# Mutations of a minibinder against a DUF3806 domain-containing protein

The target was a DUF3806 domain-containing protein from Virgisporangium aliadipatigenens.

Target sequence: MGLFRRRRPGGSRFDRDAPAASTPNTHIQPVNDVERGWITEHLDHLLAVGVDVRDAEQLGAHYDTLLARWLGTPDRLRRDPNPDVNLIGLGLGAHLAGRTGLEWAVVSDEASTEIALYASLGDIMIYPTNAVAKRWVGHEIGFLPDFAEATVQTITHIQAAHRTGS

Starting binder: MSRLRRIFLTYILPDGRILSGAIVVDDDDRRALRHFRLREPDGTHRIKVAVNIAVPGRSPERIIAEAAREFEREARR

Predicted complex (target, then binder):
């Protein structure tokens, strides 16, 4: 077993990376018009810089470019990465929504209030900005297309299982 | 009649921990209600909820910066 076999650990490496189910204390509501506008502004920015979020390779290439540039900058000169992390995260969320029919939602519990993608069929929650943030912290180049494919497949599996088990 | 809006935040702290949550703002009073989750690298997390008294003219950017600094201070404890 080499050190670099499957550079990314298998299974549930990240608590919020894979689709998850709600808990009894979770409150889910649709995004409002202001929040939808905020999402749209980020998607408009991606389109303006030539990224079609429907294409995971384009979105992934843009993420890779941003992270590589940031990593290549000396620490004292690095700008705040958070605008870029949220930009890519919202792009990833829009990509997944388009492929799965999950919808933007606000998910609250006693601990936090977060934006997510949600579907009642399967009780599925995805946190795309957090998924990108975790990979950014881990300096993970090239993750996005494979992550998007794996996530869509997992959502599809969960929803198929709930149709037969409902 | 006040309307509430949410300013969502995923924020990587300088030490690599991730703050996730939202700031809830009452547009009439510009009140900020902060609901955050701090995530450790191993996936565990700590919760911090803070309520700021609204100050007229306080921009959302300044509210976000204050929340980030507050969480940085708490994270060092």
């Amino acid at each position: 077993m080499g050190l670099f076999r499957r550079r990314r650990p298998g299974g549930s490496r990240f608590d919020r990376d894979a689709p998850a189910a709600s808990t009894p204390n979770t409150h889910i509501q649709p995004v409002n018009d202001v929040e939808r506008g905020w999402i749209t502004e980020h998607l408009d920015h991606l389109l303006a810089v030539g990224v079609d979020v429907r294409d995971a390779e384009q979105l992934g290439a843009h993420y890779d470019t941003l992270l590589a540039r940031w990593l290549g900058t000396p620490d004292r000169l690095r700008r705040d990465p958070n605008p870029d992390v949220n930009l890519i995260g919202l792009g990833l969320g829009a990509h997944l929504a388009g492929r799965t029919g999950l919808e933007w939602a606000v998910v609250s519990d006693e601990a936090s209030t977060e934006i997510a993608l949600y579907a009642s069929l399967g009780d599925i929650m995805i946190y795309p900005t957090n998924a990108v943030a975790k990979r950014w912290v881990g300096h993970e180049i090239g993750f996005l297309p494979d992550f998007a494919e794996a996530t869509v497949q997992t959502i599809t599996h969960i929803q198929a299982a709930h149709r037969t088990g409902s | 009649m006040s309307r509430l809006r949410r300013i969502f935040l995923t924020y990587i702290l300088p030490d690599g921990r991730i703050l996730s949550g939202a700031i809830v703002v009452d547009d009439d009073d510009r009140r900020a209600l902060r609901h955050f989750r701090l995530r450790e690298p191993d996936g565990t997390h700590r919760i911090k909820v803070a309520v700021n008294i609204a100050v007229p003219g306080r921009s959302p950017e300044r509210i976000i910066a204050e929340a980030a600094r507050e969480f940085e201070r708490e994270a060092r404890r």

All structures and effects on binding described here were computed, not measured.

## A50H

The predicted interface after A50H was about as stable as before. Neither alanine nor histidine at this binder loop position made steady contact with the target, which probably explains the indifference. The starting design remained the parent, the best design so far and the base for the next mutant.

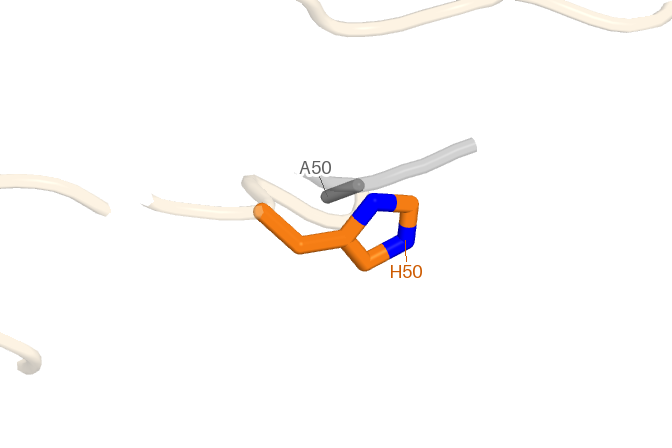
A50H, with the old binder laid onto the new pose, the old side chain gray and the new one orange; target residues, blue in close-ups, are too distant to appear. Each close-up shows one of several predicted models, with close polar atoms joined by dashes; the text counts only contacts that most of the models share.

## I47V

With I47V, the binder was predicted to hold the target about as firmly. In its fourth strand, I47 had rested against A111 in a target loop, and the shorter valine lost that contact. It apparently contributed little, and the parent stayed.

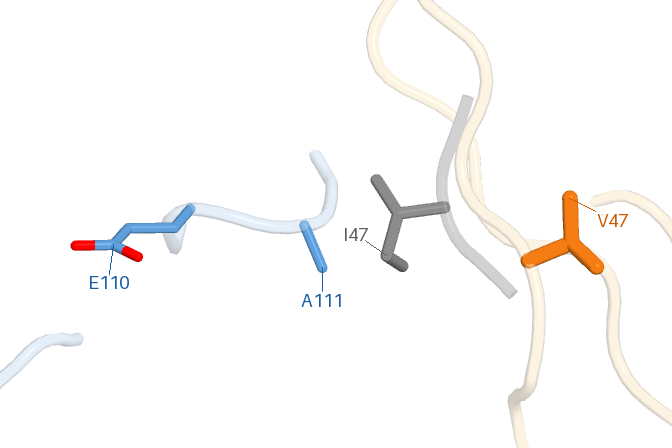
I47V beside target E110 and A111.

## F36L

F36L left the modelled interaction essentially alone. Phenylalanine and leucine in the binder's third strand both only grazed target A111 and S112, so the ring seemed to offer the interface nothing special. The mutation was not kept.

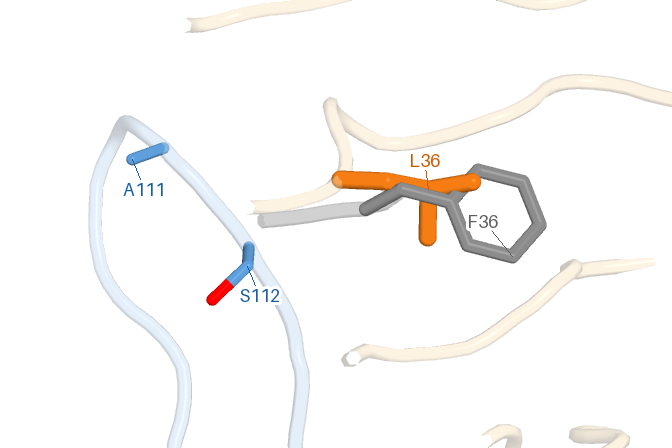
F36L beside target A111 and S112.

## G43L

Carrying G43L, the binder was expected to attach less firmly. G43, in its fourth strand, had no steady target contact, yet the mutant could not be placed reliably and was dropped. The contacts did not explain this, though glycine permits backbone shapes that leucine tolerates poorly.

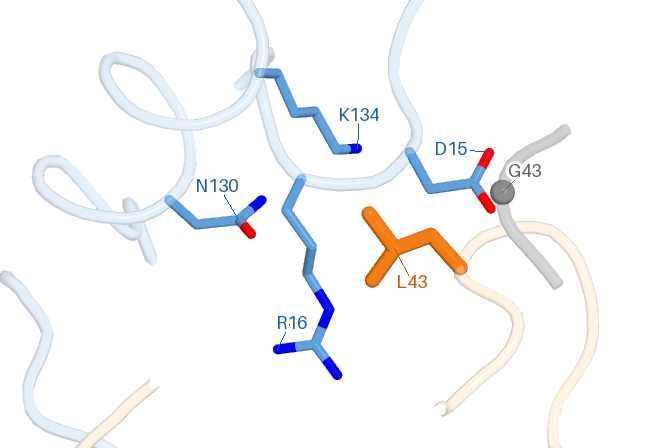
G43L laid onto the parent's pose, near target D15, R16, N130 and K134.

## P60R

After P60R, the computed interface was more stable. The proline in the binder's helix had made no lasting contact, whereas arginine reached W38 on a target helix. A long, positive side chain suits a tryptophan ring, and this probably outweighed the loss of the contact between binder I47 and target A111. This mutant became the parent.

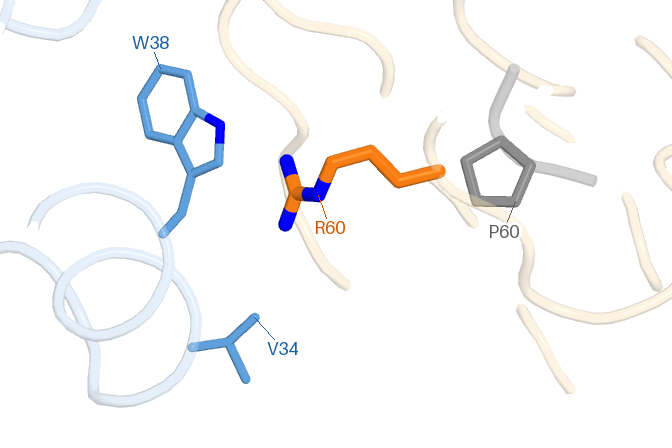
P60R beside target V34 and W38.

## Y11F

With Y11F, the modelled binder held the target less firmly. Y11, in its first strand, had lain against target N82, and the mutant had no dependable pose. Since only the hydroxyl was removed, that group may matter beside the polar asparagine, although no hydrogen bond from it had been seen. The parent was retained.

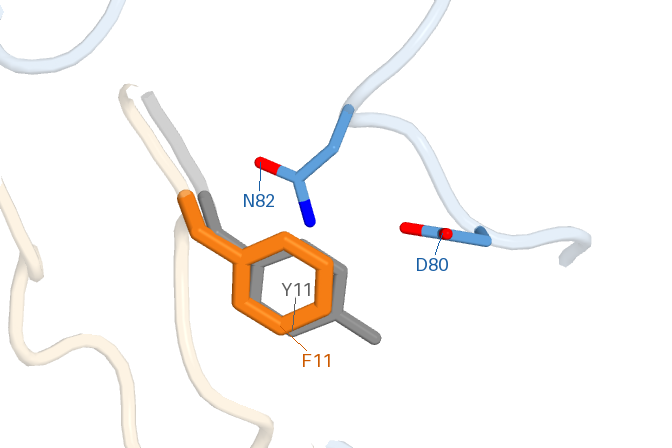
Y11F beside target D80 and N82.

## R6M

R6M weakened the predicted interaction. R6, in the binder's first strand, had formed a salt bridge with target E35 and leaned on target V106. Methionine is long and flexible but uncharged, so the missing salt bridge was a likely cause. The mutant's placement was uncertain, and it was discarded.

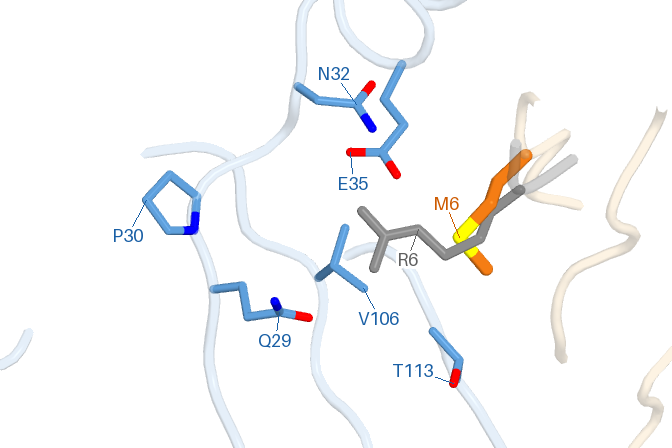
R6M among target Q29, P30, N32, E35, V106 and T113.

## R37K

Carrying R37K, the binder was expected to attach about equally firmly. In its third strand, lysine preserved the arginine's salt bridges to target D109 and E114 and its packing against target S112, but lost the hydrogen bond to that serine. Positive charge seemed to be what these acidic residues needed. The parent kept its arginine.

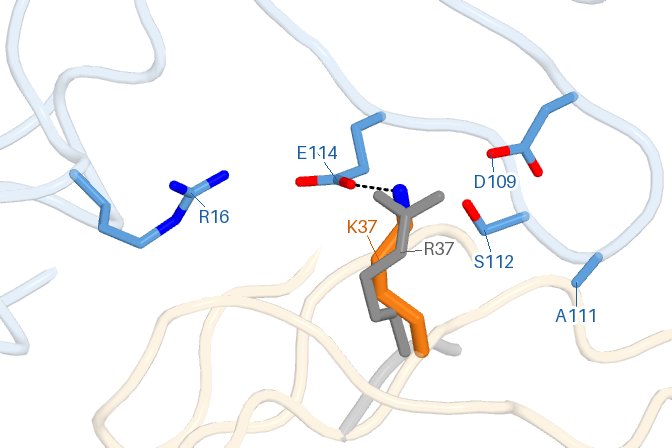
R37K among target R16, D109, A111, S112 and E114.

## R37K and R60M

The interface after R37K and R60M was predicted to be less stable. Binder K37 still paired with target D109 and E114 and this time hydrogen-bonded to target S112, but binder M60 lost the arginine's contact with target W38. Because R37K alone had been neutral, R60M was the likelier cause. Neither was carried forward.

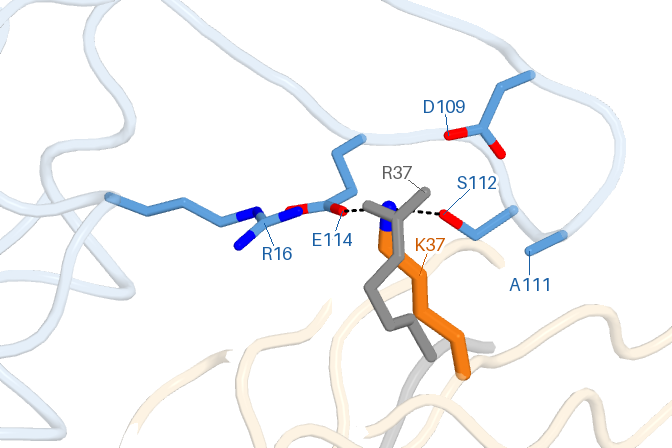
R37K among target R16, D109, A111, S112 and E114.

## S20H

With S20H, the binder's computed hold was less firm. S20, in its second strand, had sat against target E114 and hydrogen-bonded to target N130. Histidine bonded to E114 instead, while binder R37 ended up near the like-charged target R13. The larger ring may have disturbed a spot suited to a small polar residue, and the mutant was dropped.

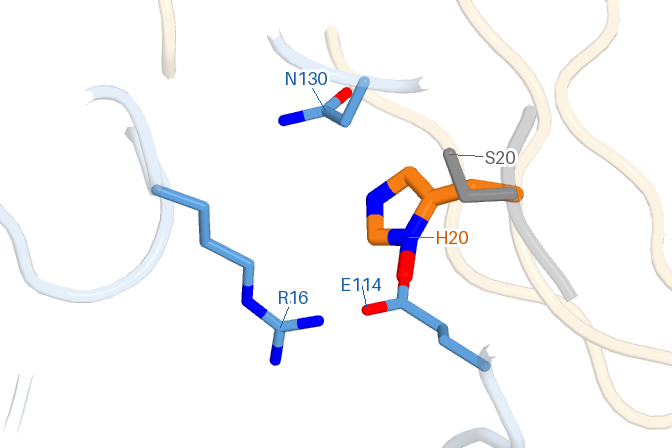
S20H beside target R16, E114 and N130.

## G16I and S20N

Together, G16I and S20N greatly weakened the predicted interaction. Both lay in the binder's second strand, where G16 had brushed target V137 and S20 had met target E114 and N130. No reliable pose emerged to show new contacts. Added bulk at either position could have been responsible, and the parent stood.

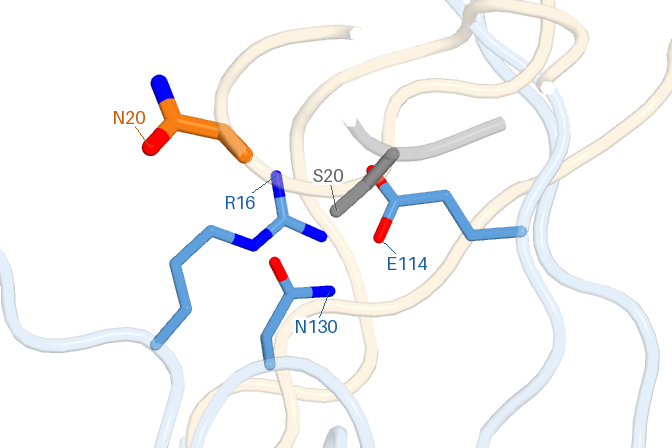
S20N laid onto the parent's pose, near target R16, E114 and N130.

## R39F

Carrying R39F, the binder was expected to attach more firmly. R39, in its third strand, had paired with target E114 in the starting design, but in the parent it merely rested on target N130. Phenylalanine instead packed against R16 in a target loop. An aromatic ring can stack on arginine, and removing a positive charge near one may also have helped. Although binder S20 lost its packing on target E114, this mutant became the parent.

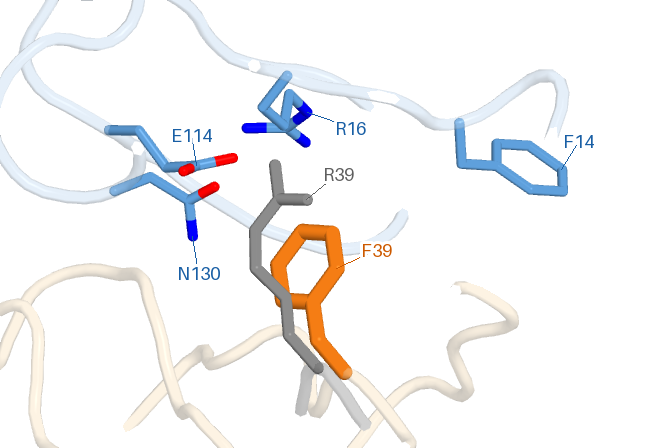
R39F among target F14, R16, E114 and N130.

## L9E

After L9E, the modelled interface was far less stable. Both side chains, in the binder's first strand, only skimmed target N86. Elsewhere, binder R37 lost its bonds to target S112 and E114, and binder I12 left target V85, while binder S20 and H35 gained contacts. Replacing a hydrophobic residue with a charge may have unsettled the binder's own packing. The mutation was rejected.

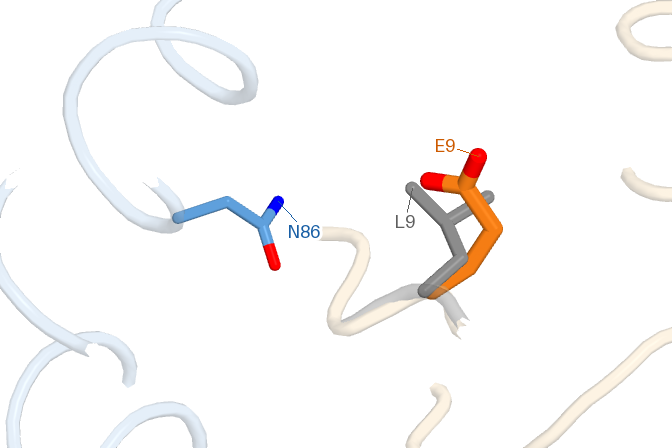
L9E beside target N86.

## T10S and S20Y

With T10S and S20Y, the binder was predicted to hold the target much less firmly. Binder T10 had made a backbone hydrogen bond to target N86, and had both bonded to and packed against target T129. Binder S20 had only lightly touched target S112, E114 and N130. Losing threonine's methyl group or fitting in a bulky tyrosine could each have hurt, but the mutant lacked a trustworthy pose and the effects could not be separated. The parent stayed.

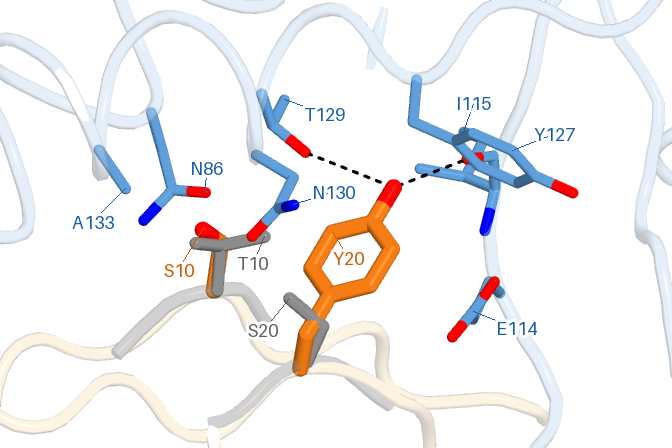
T10S and S20Y among target N86, E114, I115, Y127, T129, N130 and A133.

## A22H and R60I

A22H and R60I together weakened the computed interaction. A22, in the binder's second strand, had paired backbone to backbone with T113 on a target strand. Histidine still touched T113 and bonded to its backbone, but that strand-like pairing was gone. Binder I60, like methionine earlier, made no steady contact with target W38. Either loss could have mattered, and neither mutation was kept.

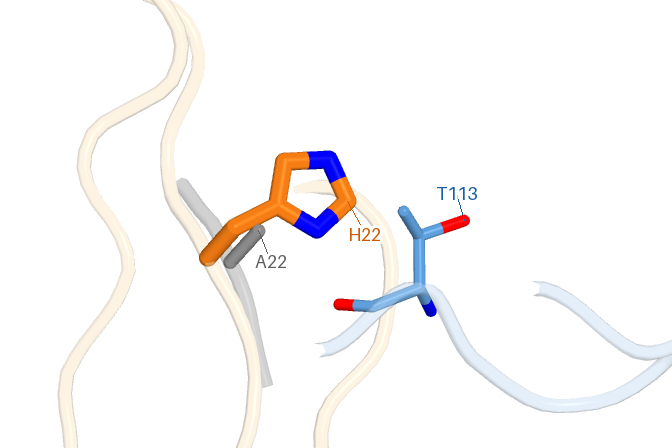
A22H beside target T113.

## R6Y

Carrying R6Y, the binder was expected to attach less firmly. Tyrosine settled against target T113, giving up the arginine's salt bridge to target E35, hydrogen bond to target Q29 and packing on target V106. Together with R6M, this suggested that the position needed charge more than bulk. The parent was unchanged.

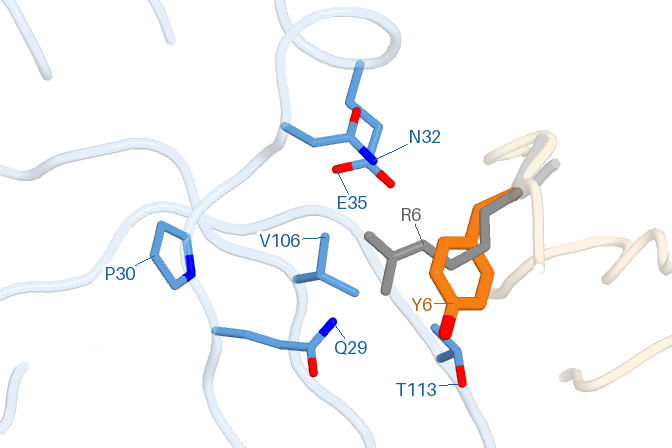
R6Y among target Q29, P30, N32, E35, V106 and T113.

## Y11T and F39H

The predicted interface after Y11T and F39H was less stable. Binder T11 still touched target N82, but the neighboring binder I12 lost target V85. Binder H39 only grazed target R16 and N130, where phenylalanine had packed on R16, perhaps because a smaller, more polar ring partners arginine less well. Neither mutation was tested alone, and both were dropped.

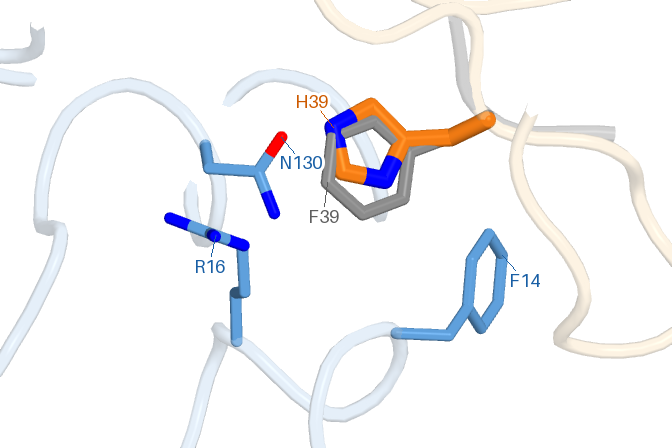
F39H beside target F14, R16 and N130.

## I12M and H35R

With I12M and H35R, the modelled binder held the target more firmly. In its first strand, M12 kept the isoleucine's backbone bond to target N82 and its packing on target V85, A133, W136 and V137, and added packing on target P81 and N82. The longer, flexible chain plausibly filled this largely hydrophobic site better.

In the binder's third strand, H35 had made only glancing contact with target A111, S112 and T113. Arginine packed along them, hydrogen-bonded to the backbone of target D109 and S112, and bonded to T113, including backbone to backbone. Binder T44 also gained contact with target R13. Both mutations were kept, though their separate contributions were unknown.

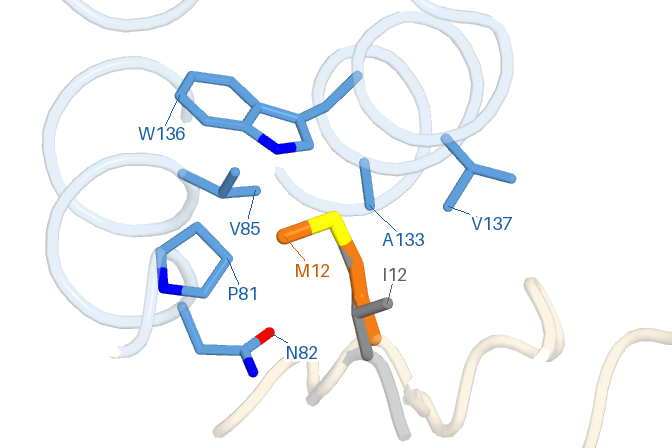
I12M among target P81, N82, V85, A133, W136 and V137.

## The resulting design

The best design carried P60R, R39F, I12M and H35R. Its interface was confidently modelled, and its predicted binding was far stronger than that of the starting design.

Final binder: MSRLRRIFLTYMLPDGRILSGAIVVDDDDRRALRRFRLFEPDGTHRIKVAVNIAVPGRSRERIIAEAAREFEREARR

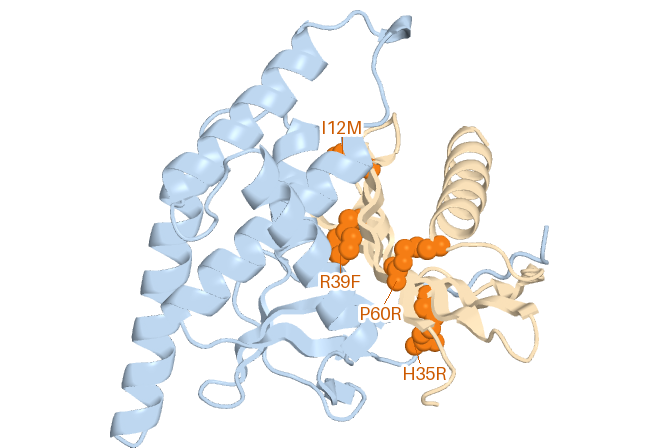
The whole final complex, with the target pale blue, the binder pale orange and the side chains that differ from the start as orange spheres.

## What the predictions favored

The binder's first strand carried much of the interface. The predictions favored arginine at binder position 6 against target E35, tyrosine at 11 against target N82, and a hydrophobic side chain at 12 against target V85, A133, W136 and V137. Binder F8, on target W38, V106 and I115, and binder I18, on target A133, K134 and V137, supplied further packing but were never varied. Binder T10 and A22 provided backbone bonds to target N86 and T113, though each was changed only alongside another mutation.

Around target D109 to E114, the predictions favored positive side chains able to donate hydrogen bonds: arginine or lysine at binder position 37, and arginine at 35, which was tested only together with methionine at 12. They also favored phenylalanine at binder position 39 against target R16, arginine at 60 against target W38, and a small serine at 20.

They disfavored uncharged replacements at binder positions 6 and 60, larger residues at 20, and changes to Y11. They also disfavored glutamate at 9 and leucine at 43, even though the original residues there made little or no contact with the target. The mutations tried at binder positions 36, 47 and 50 made little predicted difference.